The binder covers a mostly helical surface of a bacterial ketosteroid isomerase-like protein, where alanines, leucines and aromatic side chains lie among charged and polar residues. All structures and binding effects described here are computed, and nothing has been measured.

Target sequence: MTASHADAQATNLEAVQRYAAAWQSGDRAALADCYHDDFTLHYFGDNAFAGDHVGKQAALTTLAKFSALTNRKLLSIVDVMAGPARATIIARESFERGGQRAEFERVLVYTVRDGKLHECWVLDGDRAGVDRFLAA

Starting minibinder, 76 residues: VSESELEDRMRNAIVEEVADKLEAQQAKYEAKLAVIRAKAGSDEDPEFQKKRAPLRRKNRKKKAPLYKVLFEEINF

In silico complex, binder last:
Amino acid sequence: MTASHADAQATNLEAVQRYAAAWQSGDRAALADCYHDDFTLHYFGDNAFAGDHVGKQAALTTLAKFSALTNRKLLSIVDVMAGPARATIIARESFERGGQRAEFERVLVYTVRDGKLHECWVLDGDRAGVDRFLAA
Amino acid sequence: VSESELEDRMRNAIVEEVADKLEAQQAKYEAKLAVIRAKAGSDEDPEFQKKRAPLRRKNRKKKAPLYKVLFEEINF
Repeated sequence: MTASHADAQATNLEAVQRYAAAWQSGDRAALADCYHDDFTLHYFGDNAFAGDHVGKQAALTTLAKFSALTNRKLLSIVDVMAGPARATIIARESFERGGQRAEFERVLVYTVRDGKLHECWVLDGDRAGVDRFLAA
Repeated sequence: VSESELEDRMRNAIVEEVADKLEAQQAKYEAKLAVIRAKAGSDEDPEFQKKRAPLRRKNRKKKAPLYKVLFEEINF
């Protein structure tokens, strides 16, 4: 029996709720378990991180380099949502680099496969601000 | 060099070292896979997929501790 739209929505919601909880708690083993081996990160903007980072290795290495550069910290999970096709986490984060600090709201759009995060599109509310911070 | 700059340099060095180790492990996996692929003739061959599965699982297990280190630097 294939999943209905309601079943797909429930599966997608469960996956992103699990990820959001692991993120908030700092449970790194749980975080690592949330990602599909084929995970792809789609990042945007005019910066060194922009592009499609295909596969878990490339995607997570990119996220780690981003985190190391920006010393980013989760400030809050604003909302967690899911539909039958996509799931979304709205999060506020702080970046700190070279004595400069900024806060950004990020919209993280996901697809889910086999109960794990398969793709992520990182949509920044202040695209220009993020680009300027990364260029500094 | 400030304490903050030293911390940034240390985090970047850890990420680069782990990334290099992940790349090396992936290269080992790809080399083993290439041998199996050459014998199979195509990726769609059921025997290729059957032999690839345990190699892929082993590669994932070898990478797991490296990913754990990366997650110390992600989203925290």

The starting design has two helices and a short C-terminal loop, and it cannot be placed reliably on the target. Each trial changes the template, meaning the best design so far, and is judged against it.

Trial 1. Predicted binding verdict, N75S in the binder: about steady. The smaller serine, in the terminal loop, is modelled with a backbone hydrogen bond to target R28. Such a bond needs no particular side chain, which may be why serine offers no clear advantage. The change is not kept.

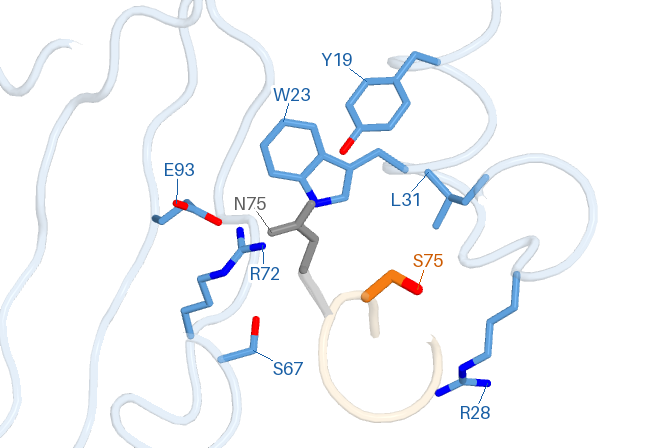
N75S near target W23, R28, S67 and R72, with the old side chain gray, the new one orange and target residues blue. Only one of the repeated predictions is pictured each time, with dashes for its possible hydrogen bonds; only those that persist from model to model count as bonds in the text.

Trial 2. According to the prediction, E73V with F76E makes the binder worse at holding the target. The second helix loses an acid, while the terminal aromatic ring gives way to one. Neither design settles on the target, so contacts cannot explain the loss.

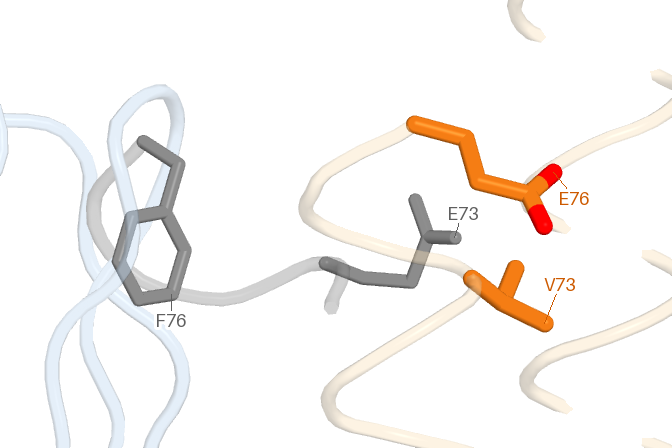
E73V and F76E, with the old binder laid onto the new pose and no target residue near enough to draw.

Trial 3. Against the target, the R56T variant is predicted to perform worse than the template. A long cation in the second helix becomes a short, branched residue less suited to helices. Either charge or helix stability could matter, but the placement remains uncertain.

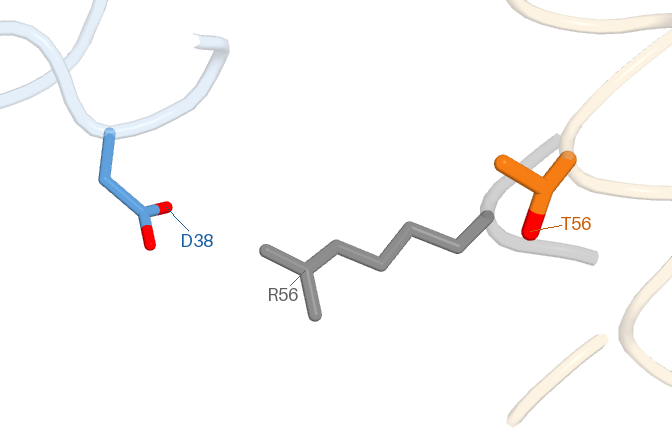
R56T with target D38.

Trial 4. The binder bearing I74M and F76P is expected to engage the target less tightly than the template does. The terminal loop gains a flexible methionine and trades its ring for a proline, which restricts the backbone. No dependable contacts emerge, and this trial cannot separate the two effects.

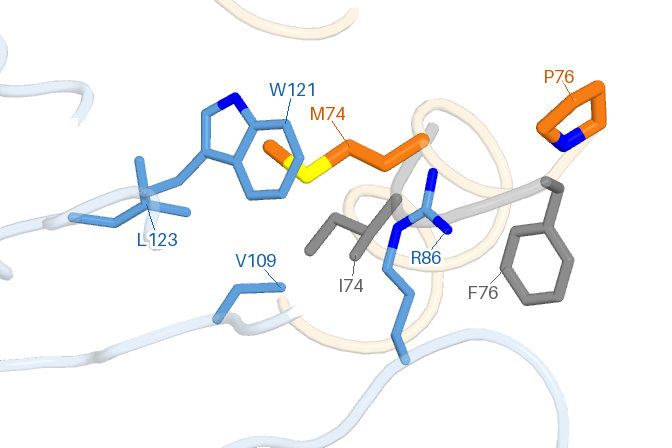
I74M and F76P with target R86, V109, W121 and L123, the old binder laid onto the new pose.

Trial 5. Predicted effect on affinity, R11A with I74F: detrimental. The first helix loses a positive charge and the loop takes on a rigid, bulky ring. The binder still has no clear placement, leaving the cause open.

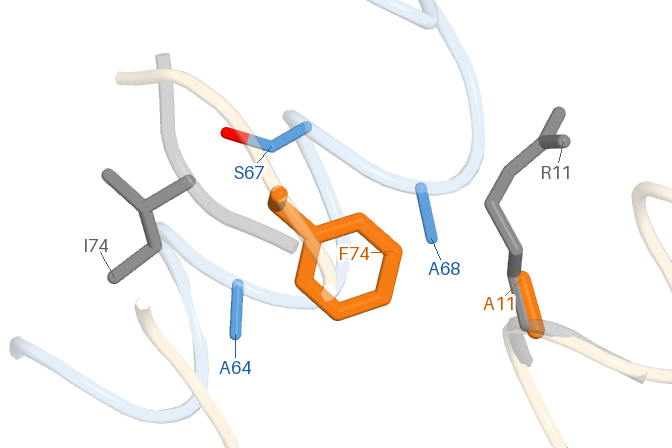
R11A and I74F with target A64, S67 and A68, the old binder laid onto the new pose.

Trial 6. After E23N, the computed affinity for the target is lower. Asparagine removes a negative charge from the first helix and is a poorer helix former than glutamate. Both are plausible costs, though no reliable contacts support either.

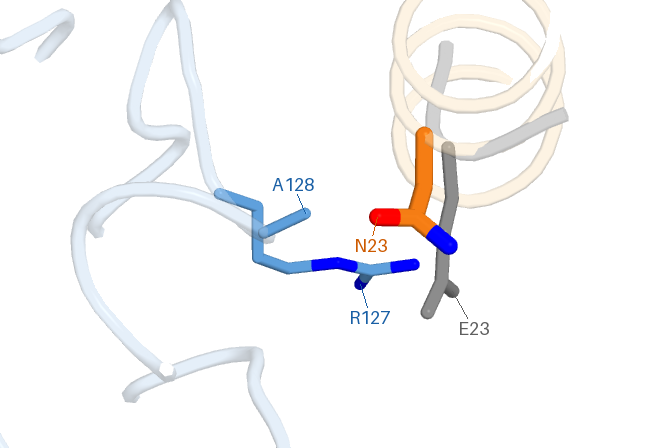
E23N with target R127 and A128, the old binder laid onto the new pose.

Trial 7. Predicted binding verdict, F71S and E72D in the binder: worsened. The end of the second helix loses a large hydrophobic group, and the neighbouring acid is shortened. There may be less surface to bury, but the model is too uncertain to show it.

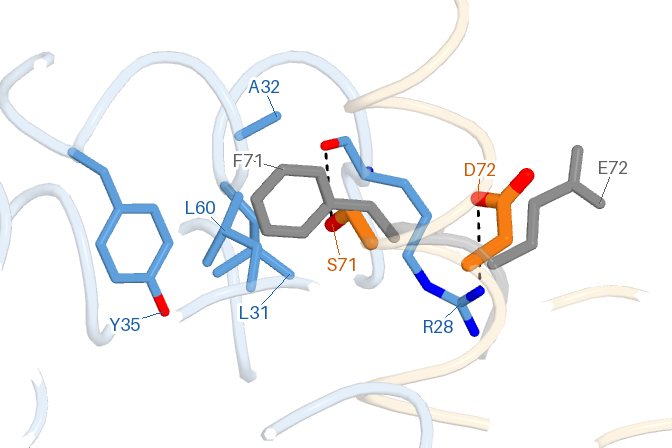
F71S and E72D with target R28, L31, A32, Y35 and L60.

Trial 8. According to the prediction, L22H with Y67Q weakens the binder's hold on the target. Each helix exchanges a largely hydrophobic side chain for a more polar one. Without a settled complex, damage to the interface cannot be told from damage to the binder's own fold.

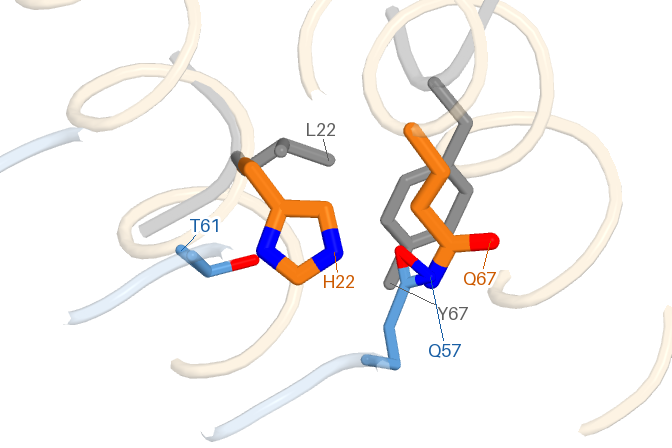
L22H and Y67Q with target Q57 and T61, the old binder laid onto the new pose.

Trial 9. The variant with L22Q and N75D performs worse than the template in the model. The first helix loses the same leucine and the loop gains an acid, again without trustworthy contacts. Both polar replacements of binder L22 come with a second change, so neither can be blamed alone. The starting design remains the template.

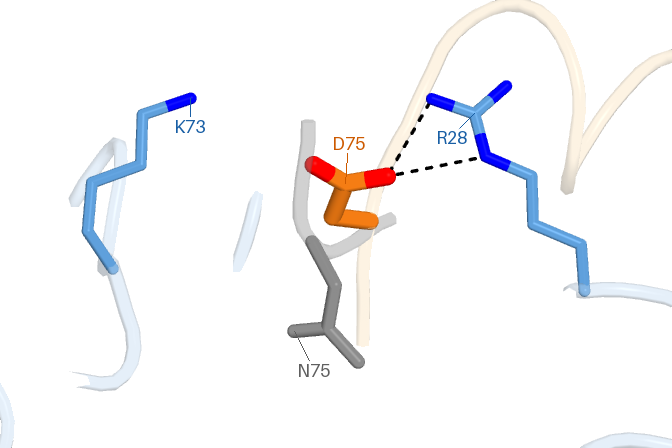
N75D with target R28 and K73, the old binder laid onto the new pose.

Trial 10. The binder bearing I74M alone is predicted to engage the target more tightly than the template does. It now takes a definite position, with M74 lying against target L63, A64 and S67 and making a backbone hydrogen bond to target R28. Unbranched methionine probably adapts to this helical surface better than isoleucine. The result also points to F76P, alone or in combination, as the liability in trial 4. I74M joins the template.

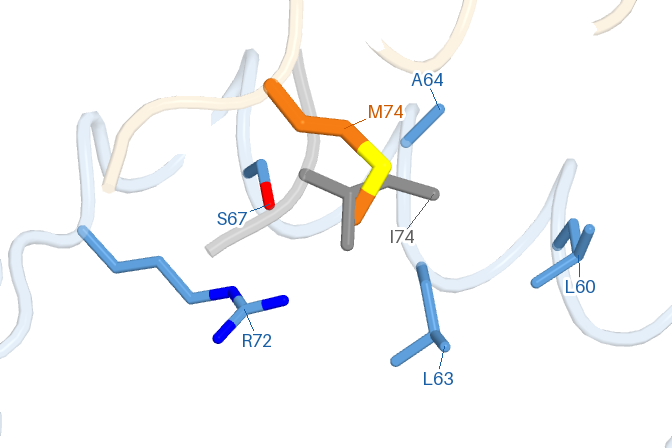
I74M with target L60, L63, A64, S67 and R72.

Trial 11. Predicted effect on affinity, E73Y: strongly beneficial. The glutamate in the second helix has no consistent partner, and the tyrosine only grazes target A64, S67 and A68. The larger differences lie in the binder's first helix: R11 now rests against target N71, N12 hydrogen bonds to the backbone of target L69, and V15 meets target A68. Binder N75 loses its contact with target K73. Tyrosine may therefore act indirectly, helping to seat the first helix. E73Y is carried forward.

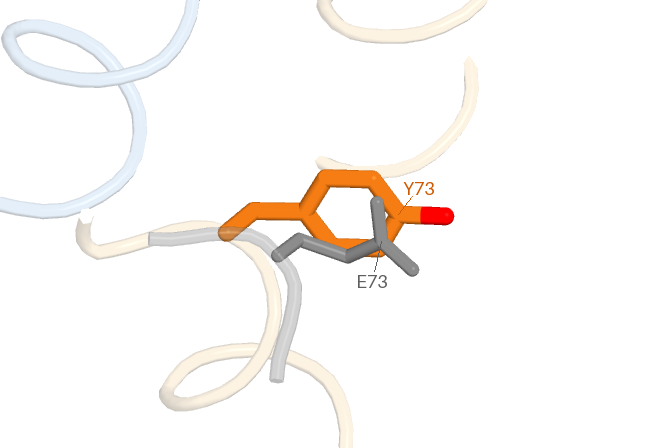
E73Y, with no target residue near enough to draw.

Trial 12. After E16Q and Q26F, both in the first helix, the computed affinity is far lower. Binder E16 lies against target K65 and forms a salt bridge with it, whereas the neutral glutamine hardly reaches it. Position 26 only skims target Q57 with either side chain. Binder A19 and L70 lose contact with target T61, and binder Y67 loses a hydrogen bond to the backbone of target Q57, although binder N75 gains a backbone bond to target W23. Giving up the salt bridge with no packing in return is a likely cost, but F26 may share the blame. Neither change is kept.

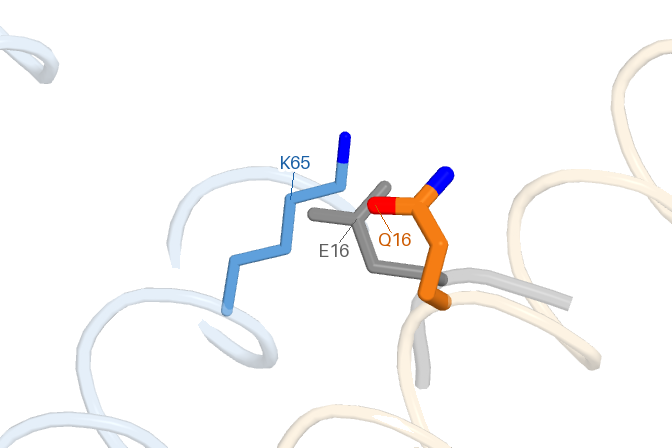
E16Q with target K65.

Trial 13. Predicted binding verdict, R11M and N75I in the binder: much worsened. In the template, R11 touches target A68 and N71 and hydrogen bonds to the A68 backbone, while N75 only brushes target R28, S67, N71 and R72. The variant can no longer be placed reliably. A methionine side chain cannot donate arginine's hydrogen bond, which may contribute.

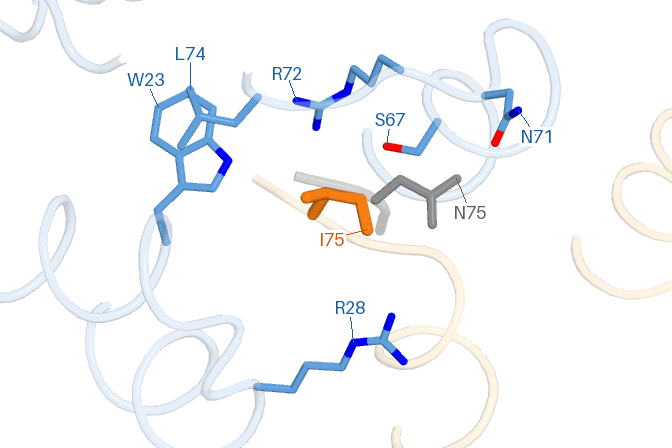
N75I with target W23, R28, S67, N71, R72 and L74.

Trial 14. According to the prediction, R11L alone makes the binder far worse at holding the target. Arginine's contacts with target A68 and N71 again give way to an uncertain placement. Leucine suits a helix well, so the likelier problem is the loss of a long polar side chain that tethers the first helix in this template.

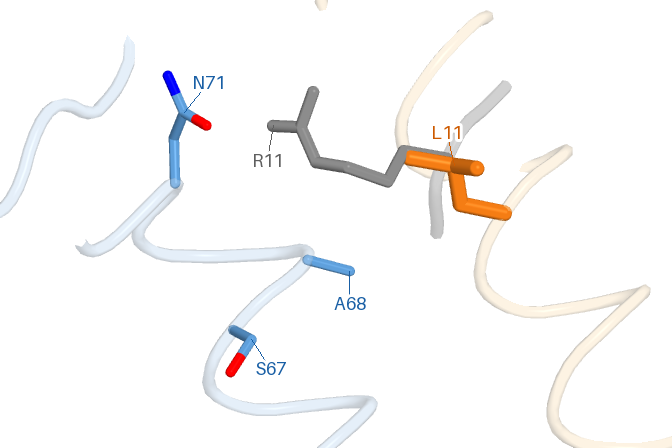
R11L with target S67, A68 and N71.

Trial 15. Against the target, the variant with Y73A and F76R is predicted to perform far worse than the template. It loses the tyrosine from trial 11 and the terminal ring that leans on target W23, and no dependable pose remains. The new arginine might also be repelled by target R28 and R72. The two changes cannot be weighed separately.

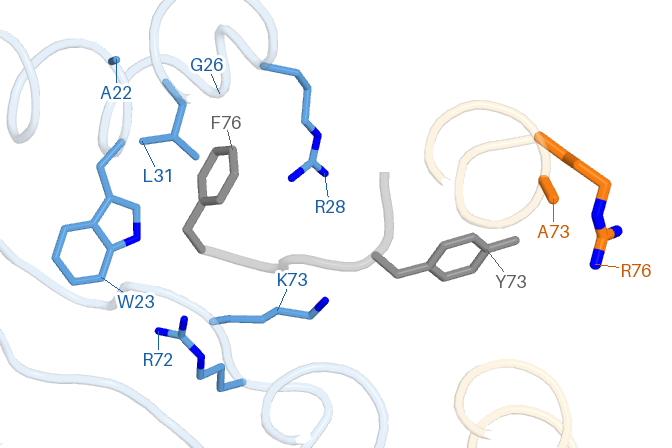
Y73A and F76R with target W23, R28, L31 and R72, the variant laid onto the earlier design's pose.

Trial 16. The binder bearing E72L is expected to engage the target far less tightly than the template does. Glutamate and leucine both make only glancing contact with target R28, but the second helix loosens elsewhere. Binder Y67 leaves target L60, binder L70 leaves target T61, and binder F71 loses its backbone hydrogen bond to target R28. A hydrophobic group beside that arginine may disturb how the helix end sits. The template stays as trial 11 leaves it.

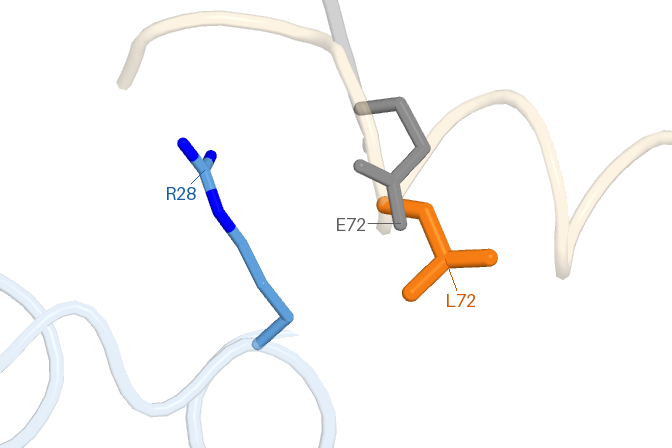
E72L with target R28.

Trial 17. Predicted effect on affinity, E16M with E72Q: strongly beneficial. Binder M16 gives up the salt bridge to target K65 but still lies along that lysine and also reaches target A68. Binder Q72 makes a backbone hydrogen bond to target R28, which glutamate only grazes. Meanwhile binder D8 gains packing and a hydrogen bond with target N71 and a salt bridge with target K73, as binder R11 releases target A68 and N71.

Set beside trials 12 and 16, this suggests that packing can stand in for charge at position 16, and that position 72 needs polarity more than charge. Neither change is tested alone, and both enter the template.

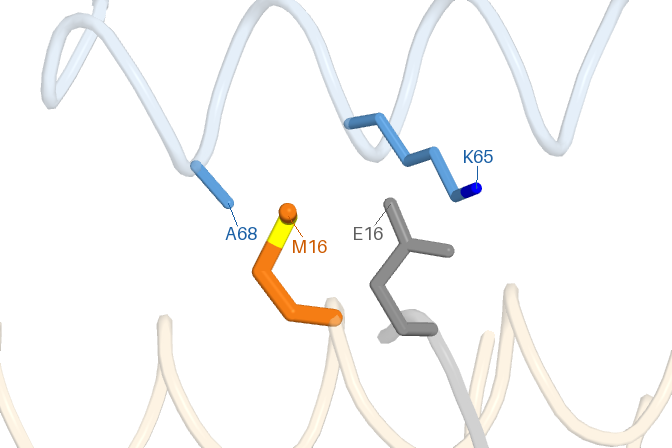
E16M with target K65 and A68.

Trial 18. After K63V and Y67I in the second helix, the computed affinity is higher. Both old residues hydrogen bond to target Q57. Now valine rests against that glutamine, and isoleucine meets target L60, a natural hydrophobic partner. Target Q57 takes hydrogen bonds from binder Q26 and N59 instead, and binder R60 gains a salt bridge to target D38. Binder R11 also leaves the like charge of target R28, while binder A19 and L22 lose contact with target T61. The pair seems to improve hydrophobic fit while leaving Q57 with polar partners, and both changes are kept.

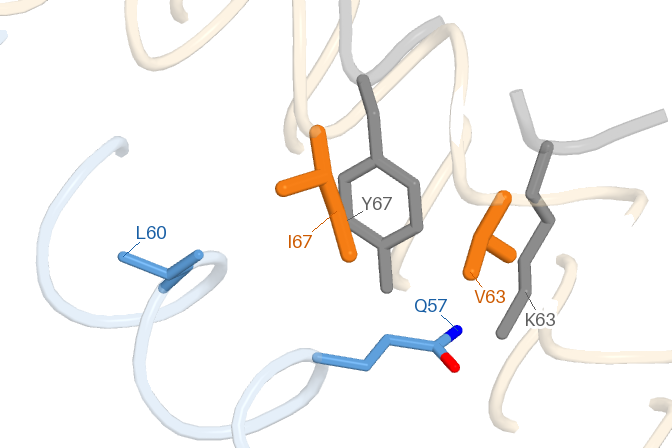
K63V and Y67I with target Q57 and L60.

The best design overall carries E16M, K63V, Y67I, E72Q, E73Y and I74M. It is predicted to bind far better than the start, through a confidently modelled interface.

Final sequence: VSESELEDRMRNAIVMEVADKLEAQQAKYEAKLAVIRAKAGSDEDPEFQKKRAPLRRKNRKKVAPLIKVLFQYMNF

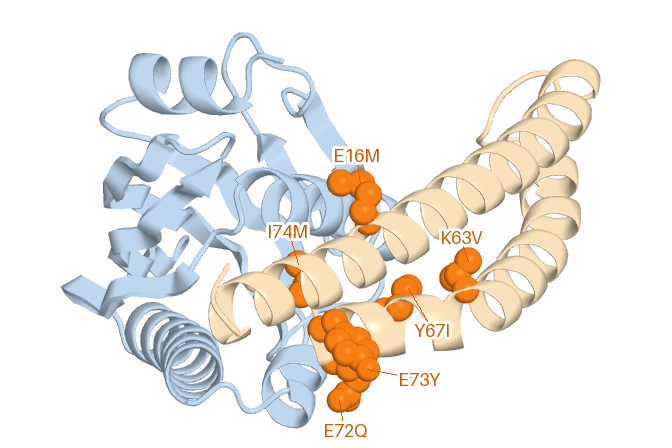
The whole final complex, with the target pale blue, the binder pale orange and side chains that differ from the start as orange spheres.

The predictions favor a binder that lays hydrophobic side chains along the target helix from L60 to A68. Binder V15 and M16 cover target A68, while I67, L70 and a flexible M74 together cover target L60, L63 and A64. Aromatic rings suit the adjoining patch, with binder F71 against target L31, A32, Y35 and L60, and binder F76 against target W23, L31 and Y35. Tyrosine is favored at binder position 73 despite its slight direct contact.

Around this core, the models favor complementary polar groups, though these rest mainly on modelled contacts. Binder D8 pairs with target K73, D20 and E23 with target K65, and R56 and R60 with target D38. The amides of binder Q26 and N59 serve target Q57, and backbone hydrogen bonds tie the binder's C-terminal end to target R28 and R72.

The predictions argue against leucine in place of a polar residue at binder position 72, and against shorter, neutral replacements for E23 or R56. Paired changes also caution against removing the rings at 71 and 76, or dropping the charge at 16 without adding packing. Hydrophobic replacements for binder R11 are disfavored while it anchors the first helix. In the final design it only sits near the like charge of target K73, and replacing it there is untested.